Student: The target is a Fido domain-containing protein from Eubacteriales, possibly just one domain of it.
Target sequence: MTTLLDEYNAADKHDLHGLAKFHADYEAIHPFQDGNGRTGRLILFKECLKNDIIPFVVNDSRKAEYYHALNTAQTKQDYSLLERFFREEQTEYRQQVEGFLPPVEK
Starting binder, the first baseline: SRARAALILMQQALLILINRKNPNYSKEVIRMVEDRIRELEEALADMDGDDEELKEMIRIVIPHIKEMLRRLKRLRAAAQNQ

In silico complex, binder last:
Amino acid sequence: MTTLLDEYNAADKHDLHGLAKFHADYEAIHPFQDGNGRTGRLILFKECLKNDIIPFVVNDSRKAEYYHALNTAQTKQDYSLLERFFREEQTEYRQQVEGFLPPVEK
Amino acid sequence: SRARAALILMQQALLILINRKNPNYSKEVIRMVEDRIRELEEALADMDGDDEELKEMIRIVIPHIKEMLRRLKRLRAAAQNQ
């Protein structure tokens, strides 16, 4: 835990890749905290806000996909599936709200 | 669903505020964010027995959005005093 936090805190800012790696490593250390990783997901949500990254939630309909991506990150050190999952959640919601935003006219 | 609606409301407010590079945002934009805050507060009150993880996320984001809006209002007021 201390080493994970030290490495994470050494960076001034985090992108989605850095958040995905931290999340996967955190969940690997604390598999028993709430039985489904809720604490780690709340931390991820807060870190998104801190880094001006649009936060997302794991939809129940995609929970199996999320757990598969998490397992792949933890067992193979391949964060690409988890990062893609996060990016897809962001993109889906952003597209749905962009038509609602005020026009970007100068 | 209520969960999806709450996520959309949250992201609308955040997208508006993150794109606040222009201090000349109209009163309409400020009103839109204030409406989203109210709607999020109403959604949270209406979510008894629903997804506790989403409820906690809404509880966290509301004060964050309010602080971002407060900063925007300060920037706009400063620009108007010029």

Tutor: Every structure and every verdict here is computed, not measured in a lab, so binding itself remains untested.

Student: Round one pairs isoleucine 18 to valine with glutamate 53 to serine. In the binder's first helix, Ile18 only grazes the target's Asp52 and Ile54. In its third helix, Glu53 lies against the target's Arg38 and Arg41 and forms a salt bridge with Arg41. So if I introduce both, does binding go down?

Tutor: Yes, it is predicted to drop a long way, and the baseline stays. The model finds no reliable placement for the variant, so there are no new contacts to read. A plausible reason is that serine has no charge to offer Arg41, though the pair isn't separated.

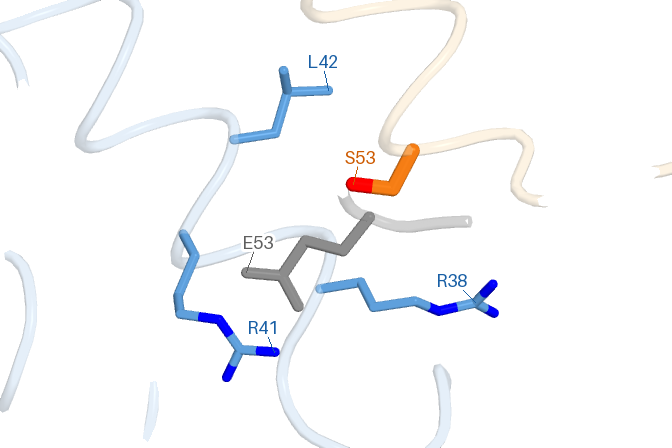
Close-up of glutamate 53 to serine near the target's Arg38, Arg41 and Leu42, with the old side chain gray, the new one orange and the target's residues blue. In every panel, a dashed line is a polar contact in that particular model; the text goes by what most predictions agree on, which may be fewer bonds.

Student: Next, glutamine 11 to glutamate and leucine 54 to isoleucine. Gln11, in helix 1, touches the target's Ile54 and Tyr93 and hydrogen-bonds to the backbone of Pro55. Leu54, in helix 3, just grazes Val57. I only have budget for variants that improve binding. Does this pair qualify?

Tutor: It qualifies; predicted binding goes up, and both mutations join the baseline. Glu11 now rests on the target's Val97, having given up its hydrogen bond, while Ile54 sits firmly against Val57. That second contact, greasy against greasy, may help, but the contacts don't explain why losing the hydrogen bond costs so little.

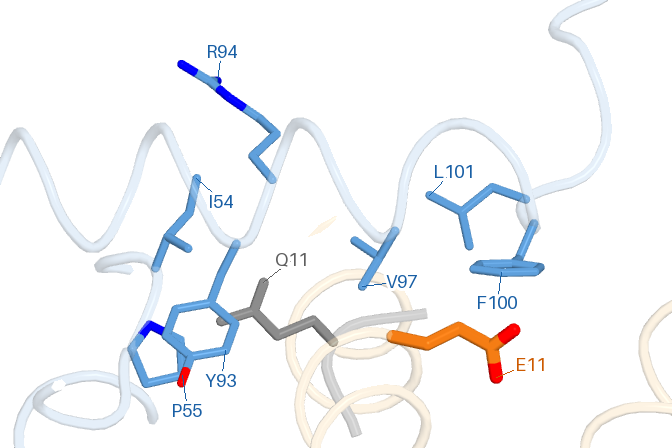
Close-up of glutamine 11 to glutamate near the target's Ile54, Pro55, Tyr93, Arg94, Val97, Phe100 and Leu101.

Student: From that new baseline, glutamate 11 to aspartate plus arginine 20 to tyrosine. Glu11 touches the target's Val97. Arg20, near the end of helix 1, hydrogen-bonds to the backbone of Leu49 and makes a salt bridge with Asp52. Assuming this variant were built, would it beat the running best at binding the target?

Tutor: Probably not; it is expected to fall short, so the baseline stands. The binder shifts. Asp11 gains a hydrogen bond to the target's Tyr93, but Tyr20 ends up against Leu101. My inference is that uncharged tyrosine can't replace the salt bridge to Asp52.

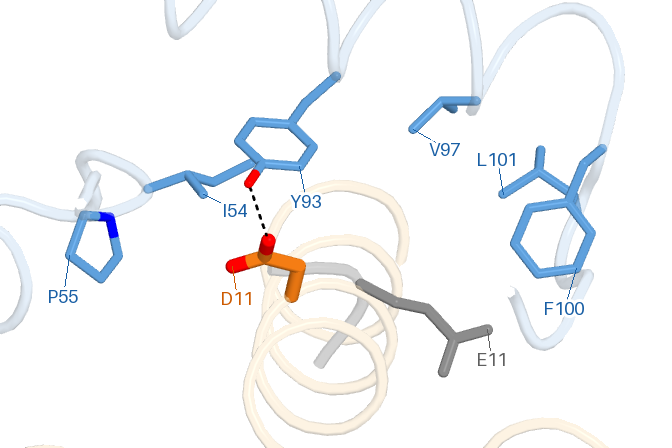
Close-up of glutamate 11 to aspartate near the target's Ile54, Pro55, Tyr93, Val97, Phe100 and Leu101.

Student: Now three at once: leucine 14 to methionine, isoleucine 18 to arginine and glutamate 53 to glutamine. Leu14, in helix 1, packs against the target's Ile54 and Leu101, Ile18 grazes Leu101, and Glu53 still pairs with Arg41 while resting on Arg38. I'm worried this trio might wreck binding. Should I be?

Tutor: Yes, binding is predicted to worsen greatly, and none of the three is kept. No trustworthy pose comes out. Glutamine is close to glutamate in size but neutral, so the lost charge opposite Arg41 is a reasonable suspect. This round can't clear or convict the other two.

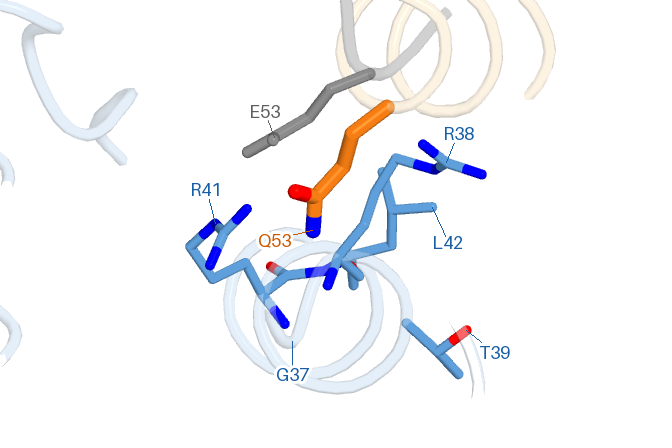
Close-up of glutamate 53 to glutamine, laid onto the earlier design's pose, near the target's Gly37, Arg38, Thr39, Arg41 and Leu42.

Student: Then leucine 14 to tryptophan with arginine 20 to valine. Leu14 sits on the target's Ile54 and Leu101; Arg20 holds Asp52 and the backbone of Leu49. If I introduce these, does binding go down?

Tutor: Yes, a large drop is predicted, and the baseline is unchanged. Again the variant has no dependable pose. Valine can't form a salt bridge with the target's Asp52, which may be part of it, but bulky tryptophan arrives in the same variant and could matter as much.

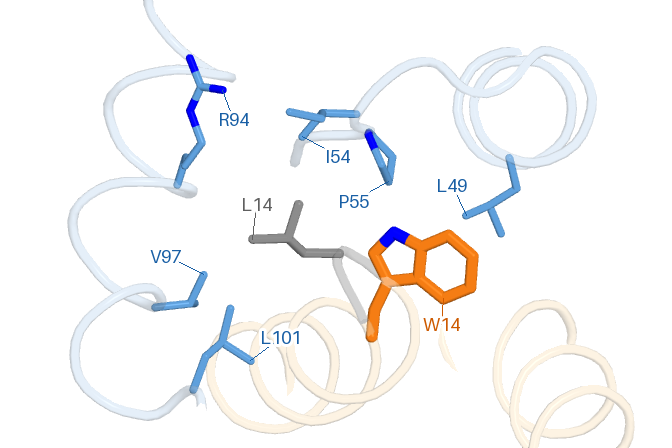
Close-up of leucine 14 to tryptophan, laid onto the earlier design's pose, near the target's Leu49, Ile54, Pro55, Arg94, Val97 and Leu101.

Student: Leucine 9 to aspartate and glutamate 53 to tyrosine. Leu9, in helix 1, packs against the target's Phe45, and Glu53 has its salt bridge with Arg41. With budget only for improvements, does the pair qualify?

Tutor: It doesn't; predicted binding goes down, and the baseline holds. The binder settles into a different pose, where Asp9 has no lasting contact and Tyr53 leans on the target's Ile43. A charged aspartate is probably a poor partner for greasy Phe45, though the loss at 53 is mixed in.

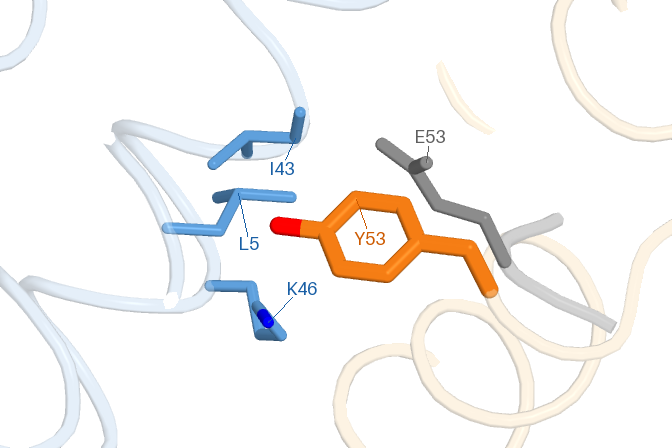
Close-up of glutamate 53 to tyrosine, with the old binder laid onto the new pose, near the target's Leu5, Ile43 and Lys46.

Student: Alanine 13 to proline, leucine 17 to histidine and glutamate 52 to lysine. Ala13 touches the target's Pro55, Leu17 packs on Asp52, Ile53 and Ile54, and Glu52, in helix 3, skims Arg38. Assuming this variant were built, would it beat the baseline?

Tutor: Probably not; it is predicted to fall far short, and nothing carries forward. Yet contacts are added: Pro13 reaches the target's Phe45, Leu49 and Tyr93 as well as Pro55, and His17 hydrogen-bonds to Asp52 while keeping Ile54. Lys52 still only skims Arg38. Proline tends to disrupt helices, and position 13 is inside one, so that is a likely contributor.

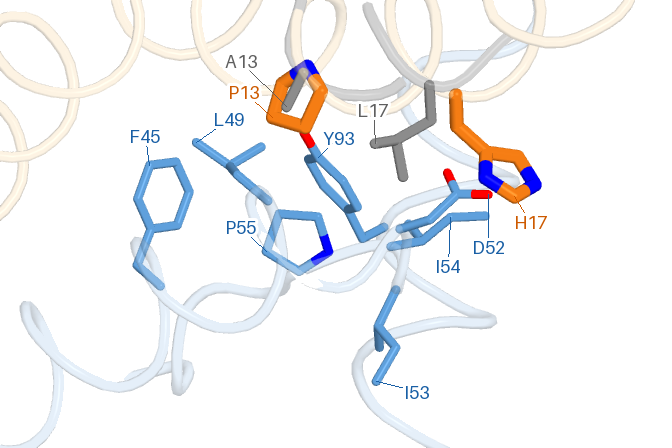
Close-up of leucine 17 to histidine and alanine 13 to proline near the target's Phe45, Leu49, Asp52, Ile53, Ile54, Pro55 and Tyr93.

Student: Leucine 7 to phenylalanine and leucine 9 to tyrosine, both in helix 1. Leu7 lies on the target's Gln96, Leu9 on Phe45. I'm worried these aromatics might hurt binding. Should I be?

Tutor: Yes, binding is predicted to worsen, and by a lot; the baseline stays. Phe7 adds the target's Val97 and Phe100, and Tyr9 adds Val57. Meanwhile the binder's Ile54 loses Val57 and its Ile60 loses Leu42. Perhaps the larger rings crowd helix 1 and cost helix 3 its grip.

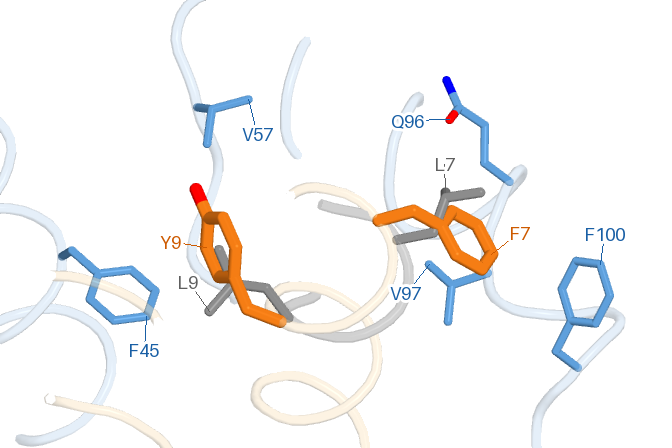
Close-up of leucine 9 to tyrosine and leucine 7 to phenylalanine near the target's Phe45, Val57, Gln96, Val97 and Phe100.

Student: Something gentler: leucine 9 to methionine and leucine 15 to methionine. Leu9 packs on the target's Phe45, and Leu15, also in helix 1, merely brushes Leu101. If I introduce both, does binding go down?

Tutor: Yes, and the predicted drop is large, so the baseline remains. The variant has no reliable pose, and the contacts don't explain why such a mild, still greasy swap does so badly.

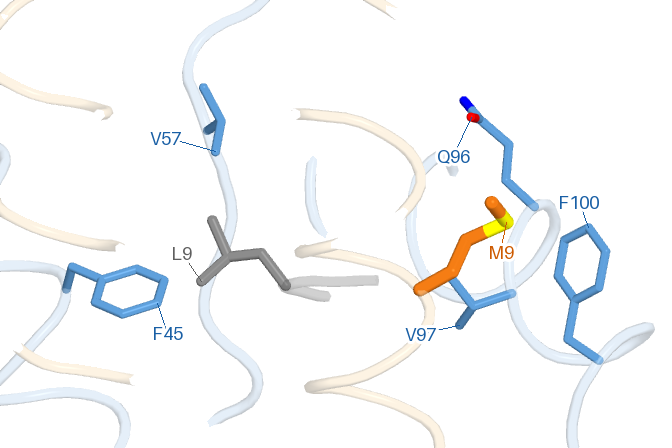
Close-up of leucine 9 to methionine, laid onto the earlier design's pose, near the target's Phe45, Val57, Gln96, Val97 and Phe100.

Student: Leucine 7 to tyrosine with isoleucine 54 to tryptophan. Leu7 touches the target's Gln96; Ile54 touches Val57. Does this one earn a place in a budget reserved for better binders?

Tutor: It doesn't; binding is predicted to go down, and the baseline is kept. Tyr7 moves onto the target's Phe100, Trp54 keeps Val57, and the binder's Leu14 picks up Val97. The contacts look no poorer, so they don't account for the result.

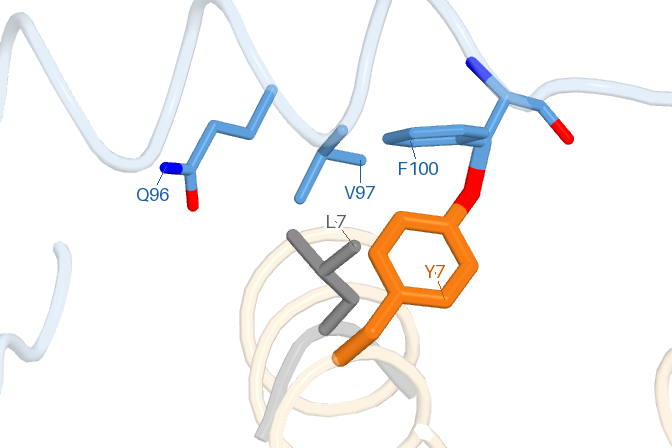
Close-up of leucine 7 to tyrosine near the target's Gln96, Val97 and Phe100.

Student: Alanine 6 to isoleucine, leucine 14 to methionine and isoleucine 18 to arginine, all in helix 1. Ala6 has no steady contact, Leu14 packs on the target's Ile54 and Leu101, and Ile18 grazes Leu101. Would this variant, if built, beat the running best?

Tutor: Most likely, yes, by the prediction, and all three mutations enter the baseline. Ile6 now packs on the target's Val57 and Tyr93. Met14 covers Ile54, Tyr93, Arg94, Val97 and Leu101. Arg18 lies on Leu101 and hydrogen-bonds to the backbone of Pro102. The added greasy contact probably helps, though no single mutation can claim the gain. Met14 and Arg18 also appeared in the failed trio, but there alongside Gln53 and without Ile6.

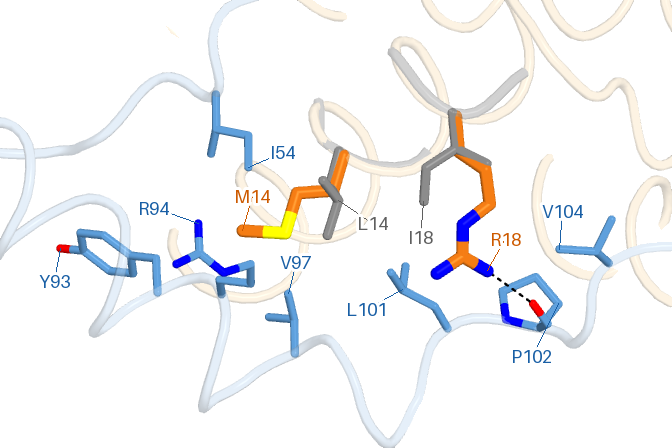
Close-up of leucine 14 to methionine and isoleucine 18 to arginine near the target's Ile54, Tyr93, Arg94, Val97, Leu101, Pro102 and Val104.

Student: With those five mutations in the baseline, I turn to helix 3: histidine 64 to glutamine and isoleucine 65 to leucine. His64 grazes the target's Leu49, and Ile65 touches nothing steadily. Should I worry that they harm binding?

Tutor: No, they seem to leave predicted binding alone, and the baseline stays as it is. Gln64 still grazes Leu49 and Leu65 still touches nothing. A few contacts elsewhere come and go, but swaps at the interface's edge probably have little to change.

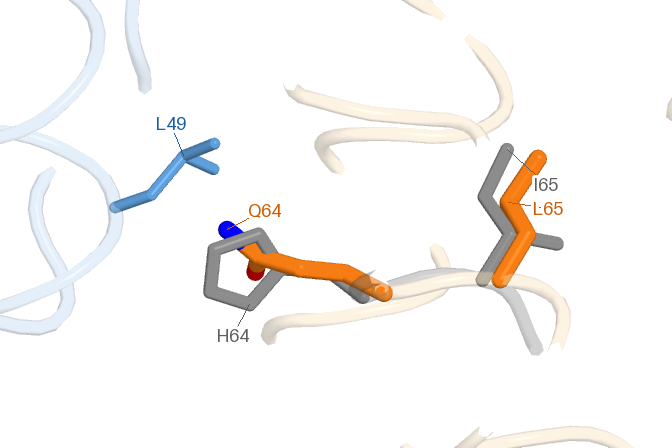
Close-up of histidine 64 to glutamine and isoleucine 65 to leucine near the target's Leu49.

Student: Glutamate 11 to tryptophan, leucine 15 to isoleucine and glutamate 53 to aspartate. Glu11 packs on the target's Val97, Leu15 on Pro102, and Glu53 pairs with Arg41 beside Arg38. If I introduce all three, does binding go down?

Tutor: Yes, it is predicted to drop, and the baseline holds. Trp11 gains plenty: the target's Phe100 and Leu101, plus a hydrogen bond to the backbone of Phe100. Ile15 adds Leu101. But Asp53 only rests on Arg38. Aspartate is shorter than glutamate, which may be why the salt bridge to Arg41 is gone.

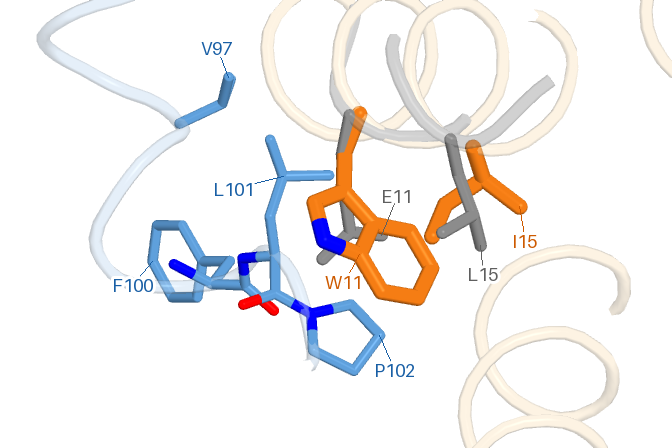
Close-up of glutamate 11 to tryptophan and leucine 15 to isoleucine near the target's Val97, Phe100, Leu101 and Pro102.

Student: Methionine 10 to isoleucine, valine 29 to threonine and isoleucine 60 to aspartate. Met10, in helix 1, packs on the target's Phe45, Pro55, Phe56 and Tyr93. Val29, in helix 2, sits on Pro102, and Ile60, in helix 3, on Leu42, Phe45 and Lys46. Does the trio qualify as an improvement?

Tutor: It doesn't; predicted binding falls sharply, and the baseline stays. No confident placement emerges. Putting a charged aspartate where Ile60 met greasy Leu42 and Phe45 is a likely problem, but the other two changes can't be ruled out.

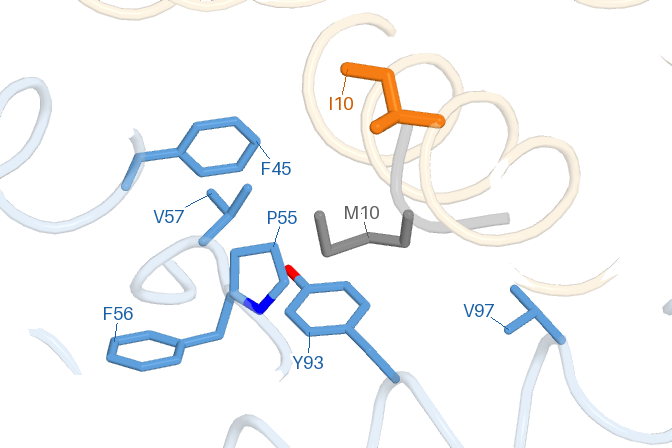
Close-up of methionine 10 to isoleucine, laid onto the earlier design's pose, near the target's Phe45, Pro55, Phe56, Val57, Tyr93 and Val97.

Student: Arginine 2 to glutamine and lysine 73 to arginine. Arg2, at the start of helix 1, grazes the target's Asp60; Lys73, far along helix 3, touches nothing. If built, would this variant beat the baseline?

Tutor: Probably not; the two are predicted to be about even, so the baseline is unchanged. Neither new residue has a steady contact. That fits positions with little role at the interface.

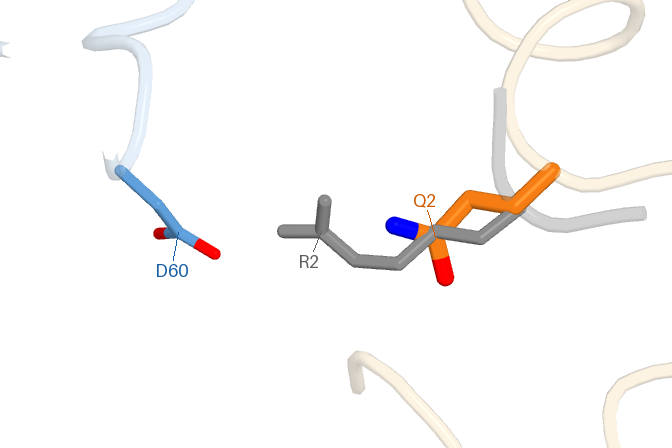
Close-up of arginine 2 to glutamine near the target's Asp60.

Student: Arginine 20 to aspartate, serine 26 to threonine and glutamate 28 to asparagine. Arg20 hydrogen-bonds to the backbone of the target's Leu49 and pairs with Asp52. Ser26, in the loop after helix 1, and Glu28, in helix 2, touch nothing. Should I be worried?

Tutor: Yes, binding is predicted to worsen greatly, and the baseline remains. The pose shifts, and none of the three new residues touches the target. Asp20 carries the same charge as the target's Asp52, so repulsion probably replaces attraction, though the variant changes three positions at once.

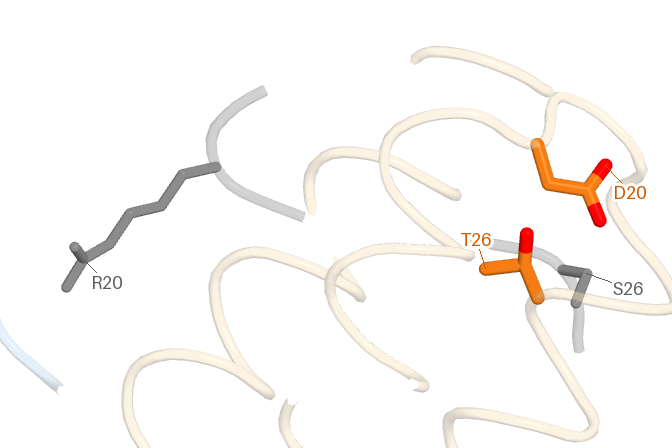
Close-up of arginine 20 to aspartate and serine 26 to threonine, with the old binder laid onto the new pose and no target residue close enough to be drawn.

Student: Serine 26 to aspartate and methionine 57 to phenylalanine. Ser26 is still contact-free, while Met57, in helix 3, packs on the target's Leu42, Phe45 and Val57. If I introduce them, does binding go down?

Tutor: Yes, by a wide margin in the prediction, and the baseline stays. Phe57 touches the same three target residues and Asp26 touches none, but the pose shifts. The binder's Arg18 loses Leu101, and its Asn24 loses Glu105 and the backbone of Pro103. Perhaps the rigid ring fits less easily than flexible methionine.

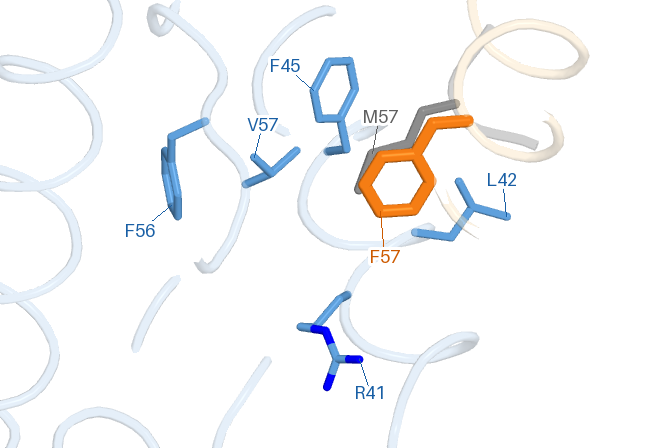
Close-up of methionine 57 to phenylalanine near the target's Arg41, Leu42, Phe45, Phe56 and Val57.

Student: Leucine 17 to tyrosine and glutamate 28 to lysine. Leu17 packs on the target's Leu49, Asp52, Ile53 and Ile54; Glu28 touches nothing. Does this pair qualify for my improvements-only budget?

Tutor: It doesn't; binding is predicted to go down, and the baseline is kept. Tyr17 holds Asp52 and Ile54 but loses Leu49 and Ile53, and Lys28 is as idle as Glu28. Trading a purely greasy side chain for one with a polar hydroxyl may weaken this patch.

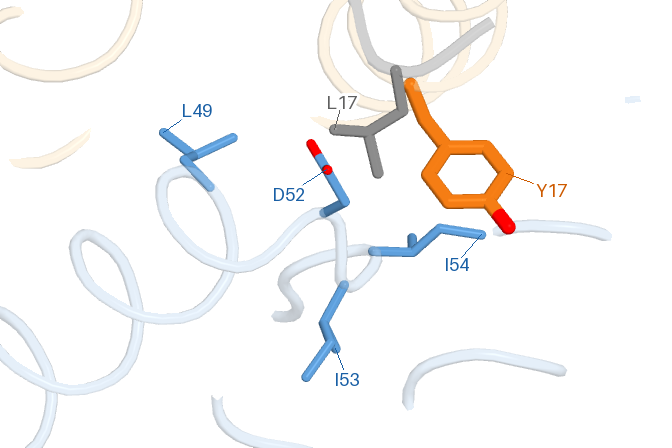
Close-up of leucine 17 to tyrosine near the target's Leu49, Asp52, Ile53 and Ile54.

Student: So which design finishes best?

Tutor: The baseline carrying isoleucine 6, glutamate 11, methionine 14, arginine 18 and isoleucine 54. It is predicted to bind far better than the starting design.
Final binder: SRARAILILMEQAMLILRNRKNPNYSKEVIRMVEDRIRELEEALADMDGDDEEIKEMIRIVIPHIKEMLRRLKRLRAAAQNQ

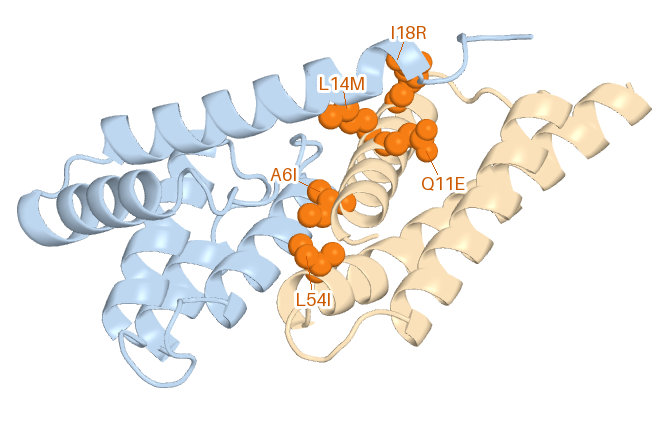
The whole final complex, with the target pale blue, the binder pale orange and the side chains that differ from the start shown as orange spheres.

Student: What does this target want from a binder?

Tutor: The predictions favor a greasy face on helix 1, with Leu7, Leu9, Met10, Met14, Leu15 and Leu17 against the target's Phe45, Ile54, Val97, Leu101 and their neighbors. Every replacement tried at 7, 9, 10, 15 and 17 does worse, even methionine at 9 and 15, though always with a companion mutation. At 14, methionine succeeds only in the company of Ile6 and Arg18.

Helix 3 adds Ile54, Met57 and Ile60 against the target's Leu42, Phe45 and Val57. Keep charge out of these greasy patches.

Two charged anchors look worth protecting: Arg20 for the target's Asp52, and Glu53 for Arg41. Tyrosine, valine and aspartate at 20 all accompany losses, as do serine, glutamine, tyrosine and aspartate at 53. At 11, glutamate is favored over aspartate or tryptophan, for reasons the contacts leave unclear.

Avoid proline inside helix 1, and don't count contacts alone: several variants gain them and still fall behind. Changes at 2, 64, 65 and 73 look nearly neutral, so they offer little to gain.